Nanobody design against a YXWGXW repeat-containing protein

The target, a YXWGXW repeat-containing protein from a Verrucomicrobiota bacterium: MLATLAASFFALTITPGRAQVFVRVAPPAPIVEPGPPRPPGPGYVWVAGHWHWNGYRWVWRHGHYVLRPRGRGEWVPAHYDRRPGGWVYVPGHWR

The starting binder, a nanobody (VHH): DVQLVESGGGLVQPGGSLRLSCAASESLSGLSAMAWYRQGPGEQRELVAVIDSGGRTGYADSVKGRFTISRDNAKNMVYLLMSNLRPEDTAVYYCNRYGAEPWGQGTQVTVSS

Computed backbone of the complex, before any changes:
């Protein structure tokens, strides 16, 4: 049964580094992937696997390394904050 | 910044149980997911268990059916109940937000006869 949820196009606006998306469909349960491989080199940060909202469904994004940008110190992992009527999805970003 | 302090480790015989605790300095109700990690002697650090803000959980295959992660948002606590412990569970256990680098001292669990 295809449930068309009222995730509006307004909720899919993503601003780099600060994007938040309201989603009425719960993210699925977390998946525990095997541990990260060795980093490609100094300065790489492991981005843990997570559920990503692609506009109409949750898709699993596998863990991977990203290079720390110059002048930024902290990776903030993707997360989901419960709200009345749904969830706020915050994609991973630097701060 | 959330401060996280692990406790509850110790020496236990194979087949035994322990409950690890993770005390947070701030309310956990606004945090997305919390996790336990472990690192054994000469081993890579591995993710053991995750619990999201809605209480849903995920486990590494090596601990499924033996470990239970839980959270008590009213007490700002995260727990890891470990049952049927094996020598390969020997490690320093760390609590942190899922995806963040571990930063605490951890708590040692040693499973030995």
């Amino acid at each position: 049964m295809l449930a068309t949820l009222a995730a509006s196009f307004f909720a899919l606006t993503i601003t780099p580094g600060r994007a938040q998306v309201f989603v009425r469909v719960a993210p699925p349960a977390p998946i525990v992937e095997p541990g990260p491989p060795r980093p490609p080199g100094p300065g790489y940060v492991w981005v843990a696997g997570h559920w990503h909202w692609n506009g109409y469904r949750w898709v699993w994004r596998h863990g991977h390394y990203v290079l720390r940008p110059r002048g930024r110190g902290e990776w903030v992992p993707a997360h989901y904050d419960r709200r009345p009527g749904g969830w706020v999805y915050v994609p991973g970003h630097w701060r | 910044d959330v401060q996280l302090v692990e406790s509850g480790g110790g020496l236990v015989q194979p087949g035994g149980s322990l409950r690890l605790s993770c005390a947070a300095s701030e309310s956990l109700s606004g945090l997305s997911a919390m996790a336990w990690y472990r690192q054994g002697p000469g081993e890579q650090r591995e993710l053991v268990a995750v619990i999201d803000s809605g209480g849903r959980t995920g486990y590494a295959d090596s601990v499924k059916g033996r470990f239970t992660i839980s959270r008590d948002n009213a007490k700002n606590m995260v727990y890891l109940l470990m049952s049927n412990l094996r020598p390969e569970d020997t490690a320093v256990y760390y609590c942190n937000r899922y995806g963040a680098e571990p930063w605490g001292q951890g708590t040692q669990v040693t499973v030995s006869s």

The starting site brought together a proline-rich target loop from P27 to V32, the small loop residues A48 and G49, and a strand carrying H79 and Y80. In the binder's CDR2, V50 and R56 lay against the proline-rich loop, helped by framework L47, while S53 hydrogen-bonded to the backbone of target Y80. S32 in CDR1 rested on target H79 and Y80, and Y98 in CDR3 covered target A48 and G49. Residues are numbered sequentially along each chain, without an antibody numbering scheme. All structures and effects on binding came from computed models of the complex, and none was measured.

The first design combined G30→T and S32→N in CDR1 and came out behind the start in the prediction. Binder G30 had only grazed target D81, while S32 had sat against the rings of target H79 and Y80. The variant could not be placed reliably on the target, so there were no new contacts to show which swap was responsible. The start remained the working design.

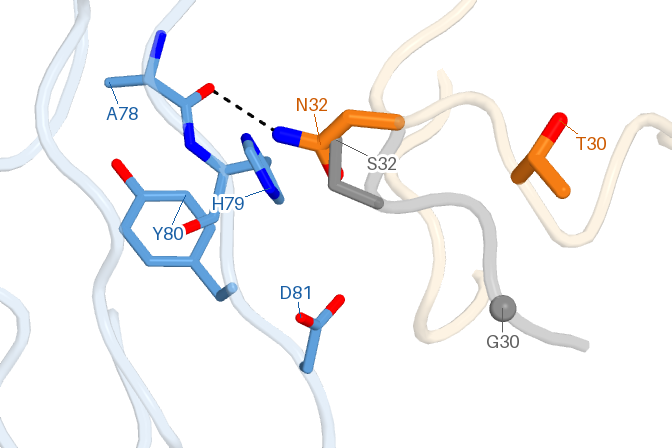
Binder swaps G30→T and S32→N beside target H79, Y80 and D81, with old side chains in gray, new ones in orange and target residues in blue. These views use one predicted model apiece and draw its polar contacts as dashes; the text follows the consensus of the predictions, so the two can differ.

The swap S32→G, made alone, was predicted to bind more tightly than the start. The binder gave up the serine's contact with target H79 and Y80, but the backbone of G32 now hydrogen-bonded to target D81, and binder S53 gained a hydrogen bond to the backbone of target R82. Glycine has no side chain and allows unusual backbone angles, which probably let CDR1 settle against the strand. This became the working design.

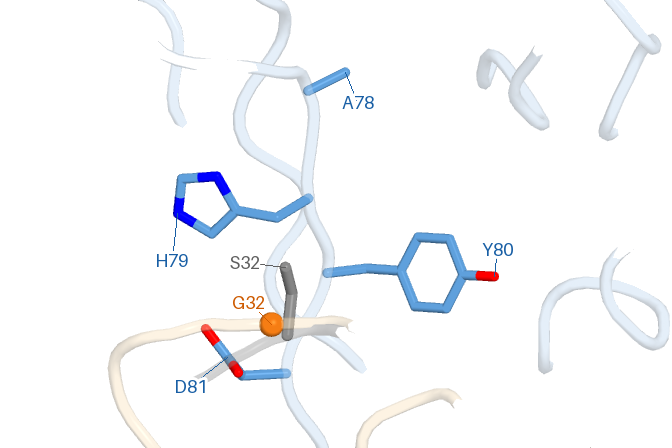
Binder S32→G beside target A78, H79, Y80 and D81.

Pairing D52→I with T57→L in CDR2 was strongly disfavored by the calculation. Isoleucine lay against target P30 and Y80 as the aspartate had, and leucine, like threonine, only brushed target A29 and P30. The losses were elsewhere, in the hydrogen bonds from binder G32 to target D81 and from binder S53 to target R82. The more hydrophobic pair may have shifted the binder along the strand without adding useful packing.

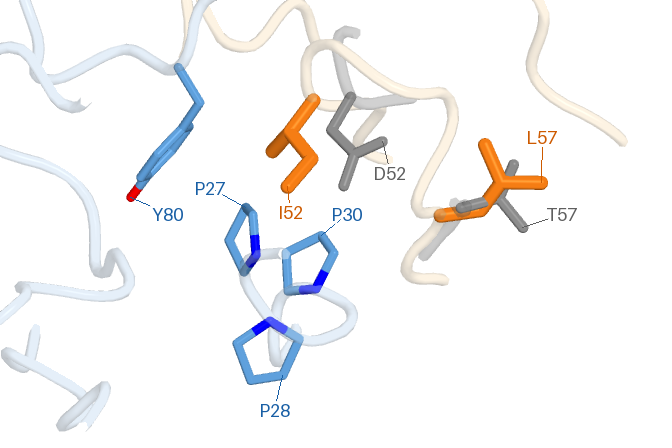
Binder D52→I and T57→L with target P27, P28, P30 and Y80.

With S53→Q and Y59→W in CDR2, the binder was predicted to bind more weakly than the working design. Its serine had hydrogen-bonded to the backbone of target Y80 and R82, whereas glutamine made only glancing contact with Y80 and D81. The bond from binder G32 disappeared too. Binder position 59 stayed at the fringe of target V32 with either ring, so the likelier cause was that glutamine was too long to replace a short hydroxyl beside the strand.

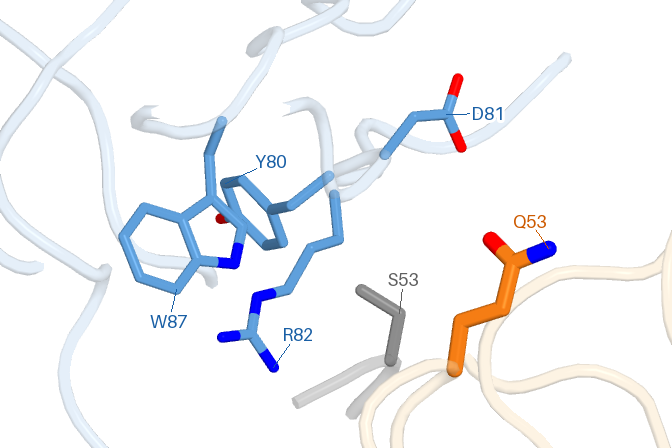
Binder S53→Q among target Y80, D81, R82 and W87.

The next design carried S53→D and R56→F in CDR2 with R97→E in CDR3, and it fell far behind in the prediction. Besides changing the serine, it removed binder R56, which had bonded to the backbone of target P27 and lain against P27, A29 and W87. It also reversed the charge of binder R97, which had formed a salt bridge with target E74, though close to target R95. No dependable pose emerged, and any of these changes could have contributed.

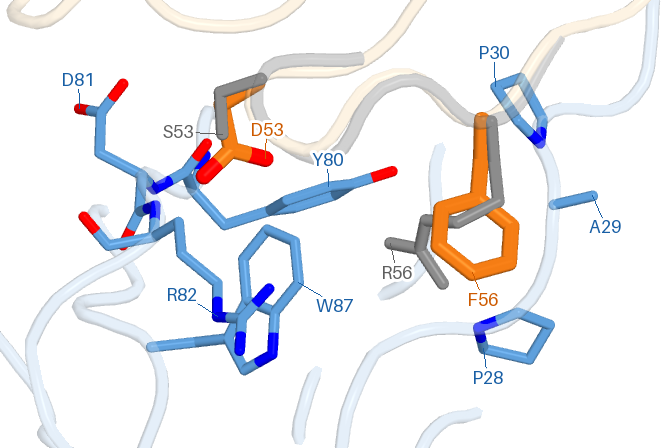
Binder R56→F and S53→D, laid onto the earlier design's pose, with target P28 to P30, Y80 to R82 and W87.

R56→T in CDR2, together with A100→S in CDR3, was predicted to bind much more weakly. The model found no convincing placement for it. Binder A100 had scarcely reached target P77, so suspicion fell mainly on the loss of the arginine, whose long side chain can lie along a proline-rich loop and donate hydrogen bonds to its carbonyls. Neither swap was tried alone.

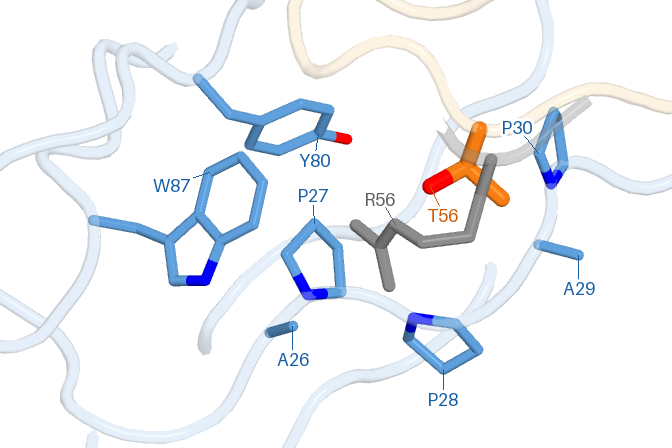
Binder R56→T beside target A26 to P30, Y80 and W87.

The calculation strongly disfavored G32→Y in CDR1 combined with V50→G in CDR2. One swap put a large ring where the binder's backbone had met target D81, and the other removed the valine that had rested on target P30. Crowding at one spot and a cavity at the other were both plausible, but the modelled complex was too uncertain to confirm either.

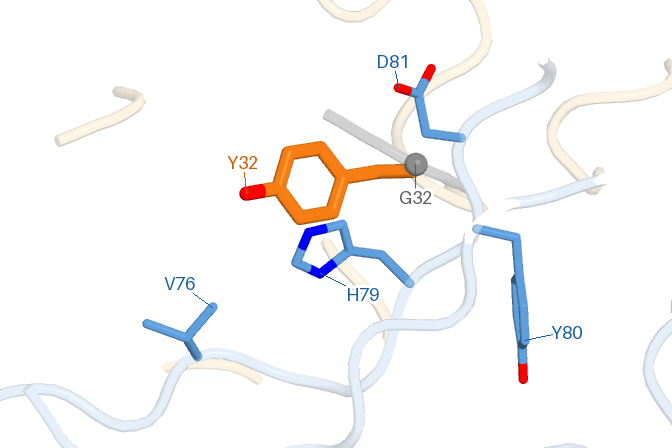
Binder G32→Y with target V76, H79, Y80 and D81.

A single CDR1 swap, G30→Y, came out far behind the working design in the prediction. Glycine had lightly touched target D81, while tyrosine found no consistent partner. The hydrogen bonds from binder G32 to target D81 and from binder S53 to target R82 were lost. In this sequence, the ring seemed to disturb the loop's fit while offering nothing in return.

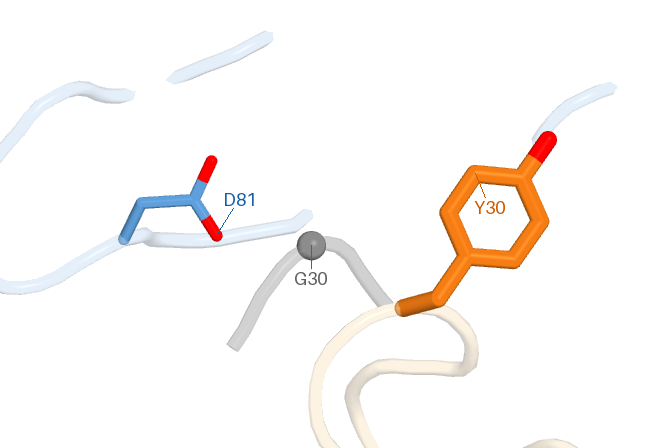
Binder G30→Y near target D81.

G58→Q, alone in CDR2, was predicted to bind far more weakly. Glutamine actually made fuller contact with target P30 and V32 than glycine had. However, binder G32 and S53 lost their respective bonds to target D81 and R82, and binder R56 no longer lay against target P27. The added bulk probably wedged the binder out of position, so that a local gain cost contacts across the site.

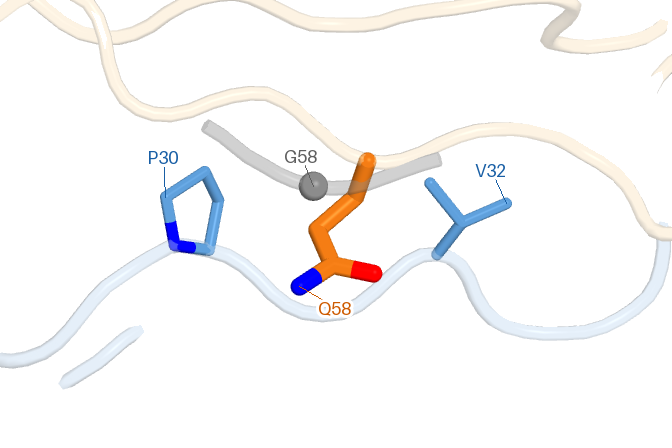
Binder G58→Q with target P30 and V32.

A design with V50→Y and S53→I in CDR2 was heavily disfavored by the calculation. It had no trustworthy pose, leaving only the old contacts as a guide. Tyrosine may have been too large for the valine's place on target P30, and isoleucine had no hydroxyl to offer the backbone of target Y80 and R82.

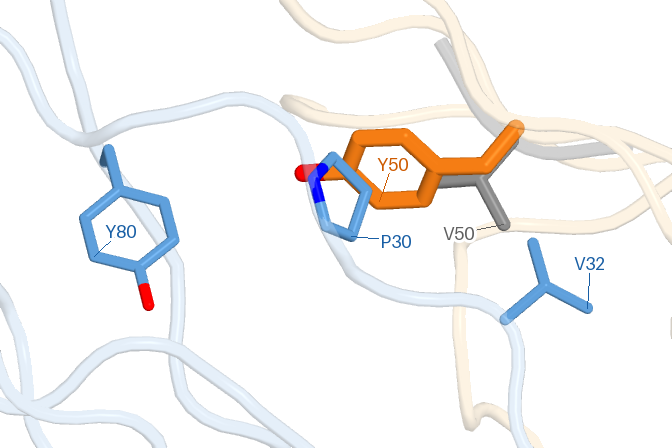
Binder V50→Y with target P30, V32 and Y80.

The CDR1 swap G32→H came out behind in the prediction. Histidine leaned on target H79, but the backbone bond to target D81 was gone, as was the bond from binder S53 to target R82. This resembled the starting serine and supported the inference that close backbone approach was worth more here than side-chain packing.

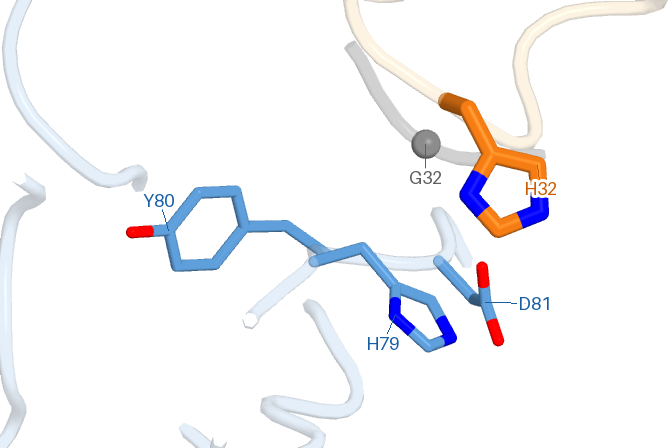
Binder G32→H beside target H79, Y80 and D81.

Combining D52→Y and Y59→W in CDR2 gave a design predicted to bind much more weakly. Binder D52 had fitted against target P30 and Y80, whereas Y59 had only skimmed target V32. A large ring at position 52 may not have had room, although the variant's placement was too uncertain to show this.

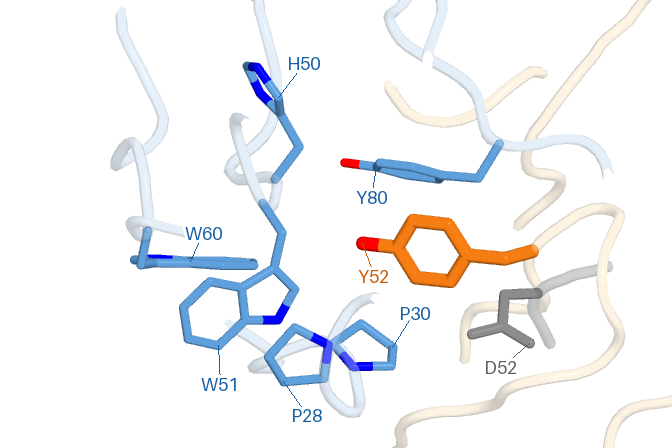
Binder D52→Y with target P28, P30, H50, W51, W60 and Y80.

G32→S in CDR1, with G54→R and Y59→D in CDR2, finished far behind in the prediction. No reliable complex was obtained. Serine at binder position 32 had already compared poorly with glycine, while G54 and Y59 had been only marginally in contact with target W87 and V32, respectively. The new arginine may also have been unwelcome near target R82 and R83. The working design still carried only S32→G.

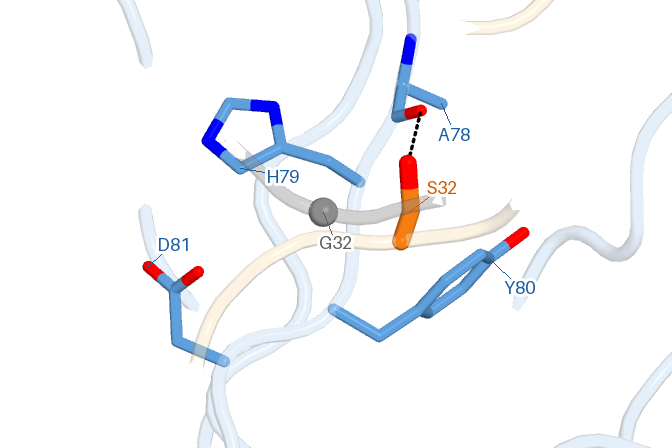
Binder G32→S beside target A78 to D81.

A33→L in CDR1, Y59→L in CDR2 and Y98→F in CDR3 were together favored by the calculation. Alanine had made no lasting contact, but leucine reached the ring of target Y80, a suitable hydrophobic partner. Phenylalanine gave up the tyrosine's contacts with target G49, including the hydrogen bond, and lay against target A48, H50 and P77. Binder L59 remained at the edge of target V32.

Elsewhere, binder E101 gained a salt bridge to target R68 and a backbone-to-backbone hydrogen bond with target W75. Framework Q44 bonded to target Y65, while binder R56 lost its packing against target P27. Better hydrophobic fit at binder positions 33 and 98 may have broadened the interface, though no swap was isolated. All three were carried forward.

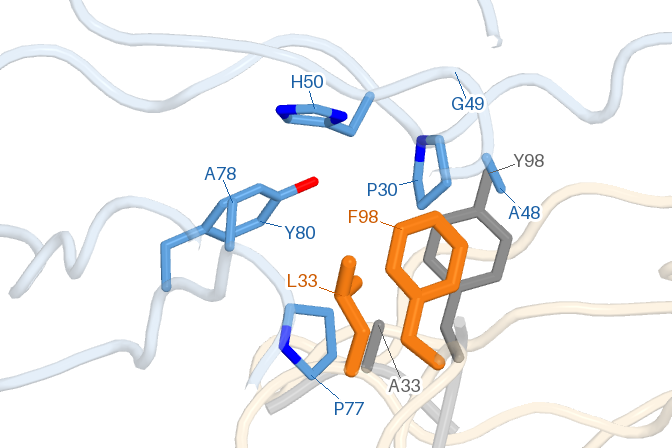
Binder Y98→F and A33→L with target A48, G49, H50, P77 and Y80.

The adjacent CDR1 swaps G30→Y and L31→Y came out ahead of that working design in the prediction and were kept. The contacts did not explain why. Both positions only grazed target D81 before and after, binder D52 lost contact with target Y80, and binder S53 lost its bond to target R82. Since G30→Y alone had been strongly disfavored earlier, its effect apparently depended on the neighboring tyrosine or on the swaps adopted in between.

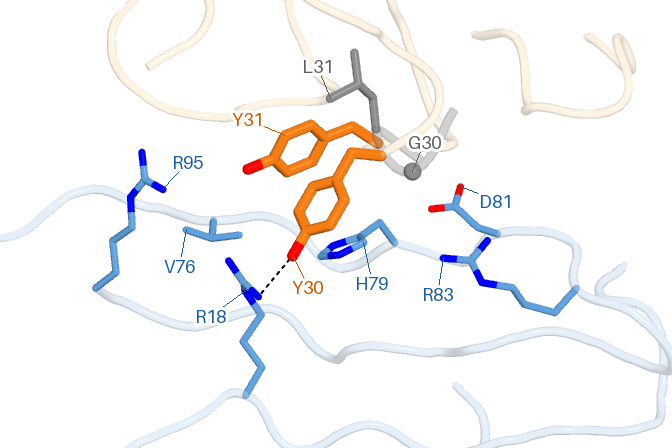
Binder G30→Y and L31→Y with target H79, D81, R83 and R95.

With G54→D and L59→Y in CDR2, the binder was predicted to bind more tightly, and both swaps joined the working design. Binder G54 had by then lacked a stable partner, whereas aspartate formed a salt bridge with target R82. The restored Y59 hardly touched target V32, just like the leucine. Binder Y30 also came to rest on target R83, and binder Q44 on target P39. The new charge pair was the most plausible source of the gain, although the swaps were not separated.

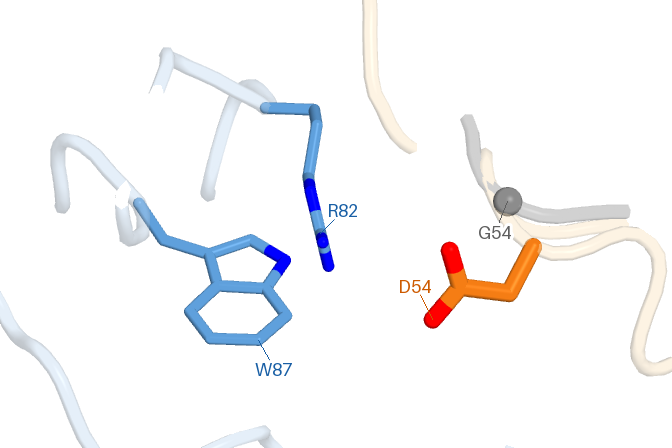
Binder G54→D with target R82 and W87.

That design was the best overall and came out far ahead of the start in the prediction. It carried G30→Y, L31→Y, S32→G, A33→L, G54→D and Y98→F, and its interface was modelled with confidence.

The final sequence: DVQLVESGGGLVQPGGSLRLSCAASESLSYYGLMAWYRQGPGEQRELVAVIDSDGRTGYADSVKGRFTISRDNAKNMVYLLMSNLRPEDTAVYYCNRFGAEPWGQGTQVTVSS

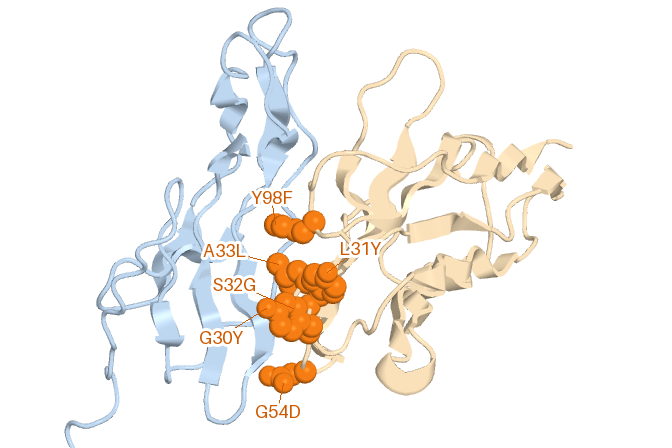
The whole final complex, with the target in pale blue, the binder in pale orange and side chains that differ from the start as orange spheres.

Along the target strand from H79 to R83, the predictions favored close backbone approach and complementary side chains. The clearest preference was glycine at binder position 32, bonding to target D81. Leucine at binder position 33 against target Y80 and aspartate at 54 facing target R82 each arrived in a favored combination. Binder Y30 lay on target R83 but was favored only in the later sequence, alongside Y31. Every design replacing binder S53 was disfavored, although its hydrogen bonds were absent from the final interface.

Against the proline-rich loop, the favored binder kept hydrophobic L47 on target V32, compact V50 and D52 on target P30, R56 bonding to the backbone of target P27 and P28, and glycine at 58. In CDR3, it placed aromatic F98 on target A48 and H50 and small A100 on target P77. Binder R97 ended up paired with target D81, and binder E101 with target R68 and the W75 backbone. The framework added Q44 against target P36 and P39, and D1 paired with target R95, though near the like charge of E74. Binder position 59 stayed peripheral and showed no clear preference.

The predictions argued against adding a side chain at binder position 32 or bulk at 58 and, less certainly because the swaps came in combinations, against replacing V50, D52 or R56. Extra local packing was disfavored when it cost the binder its backbone hydrogen bond to target D81.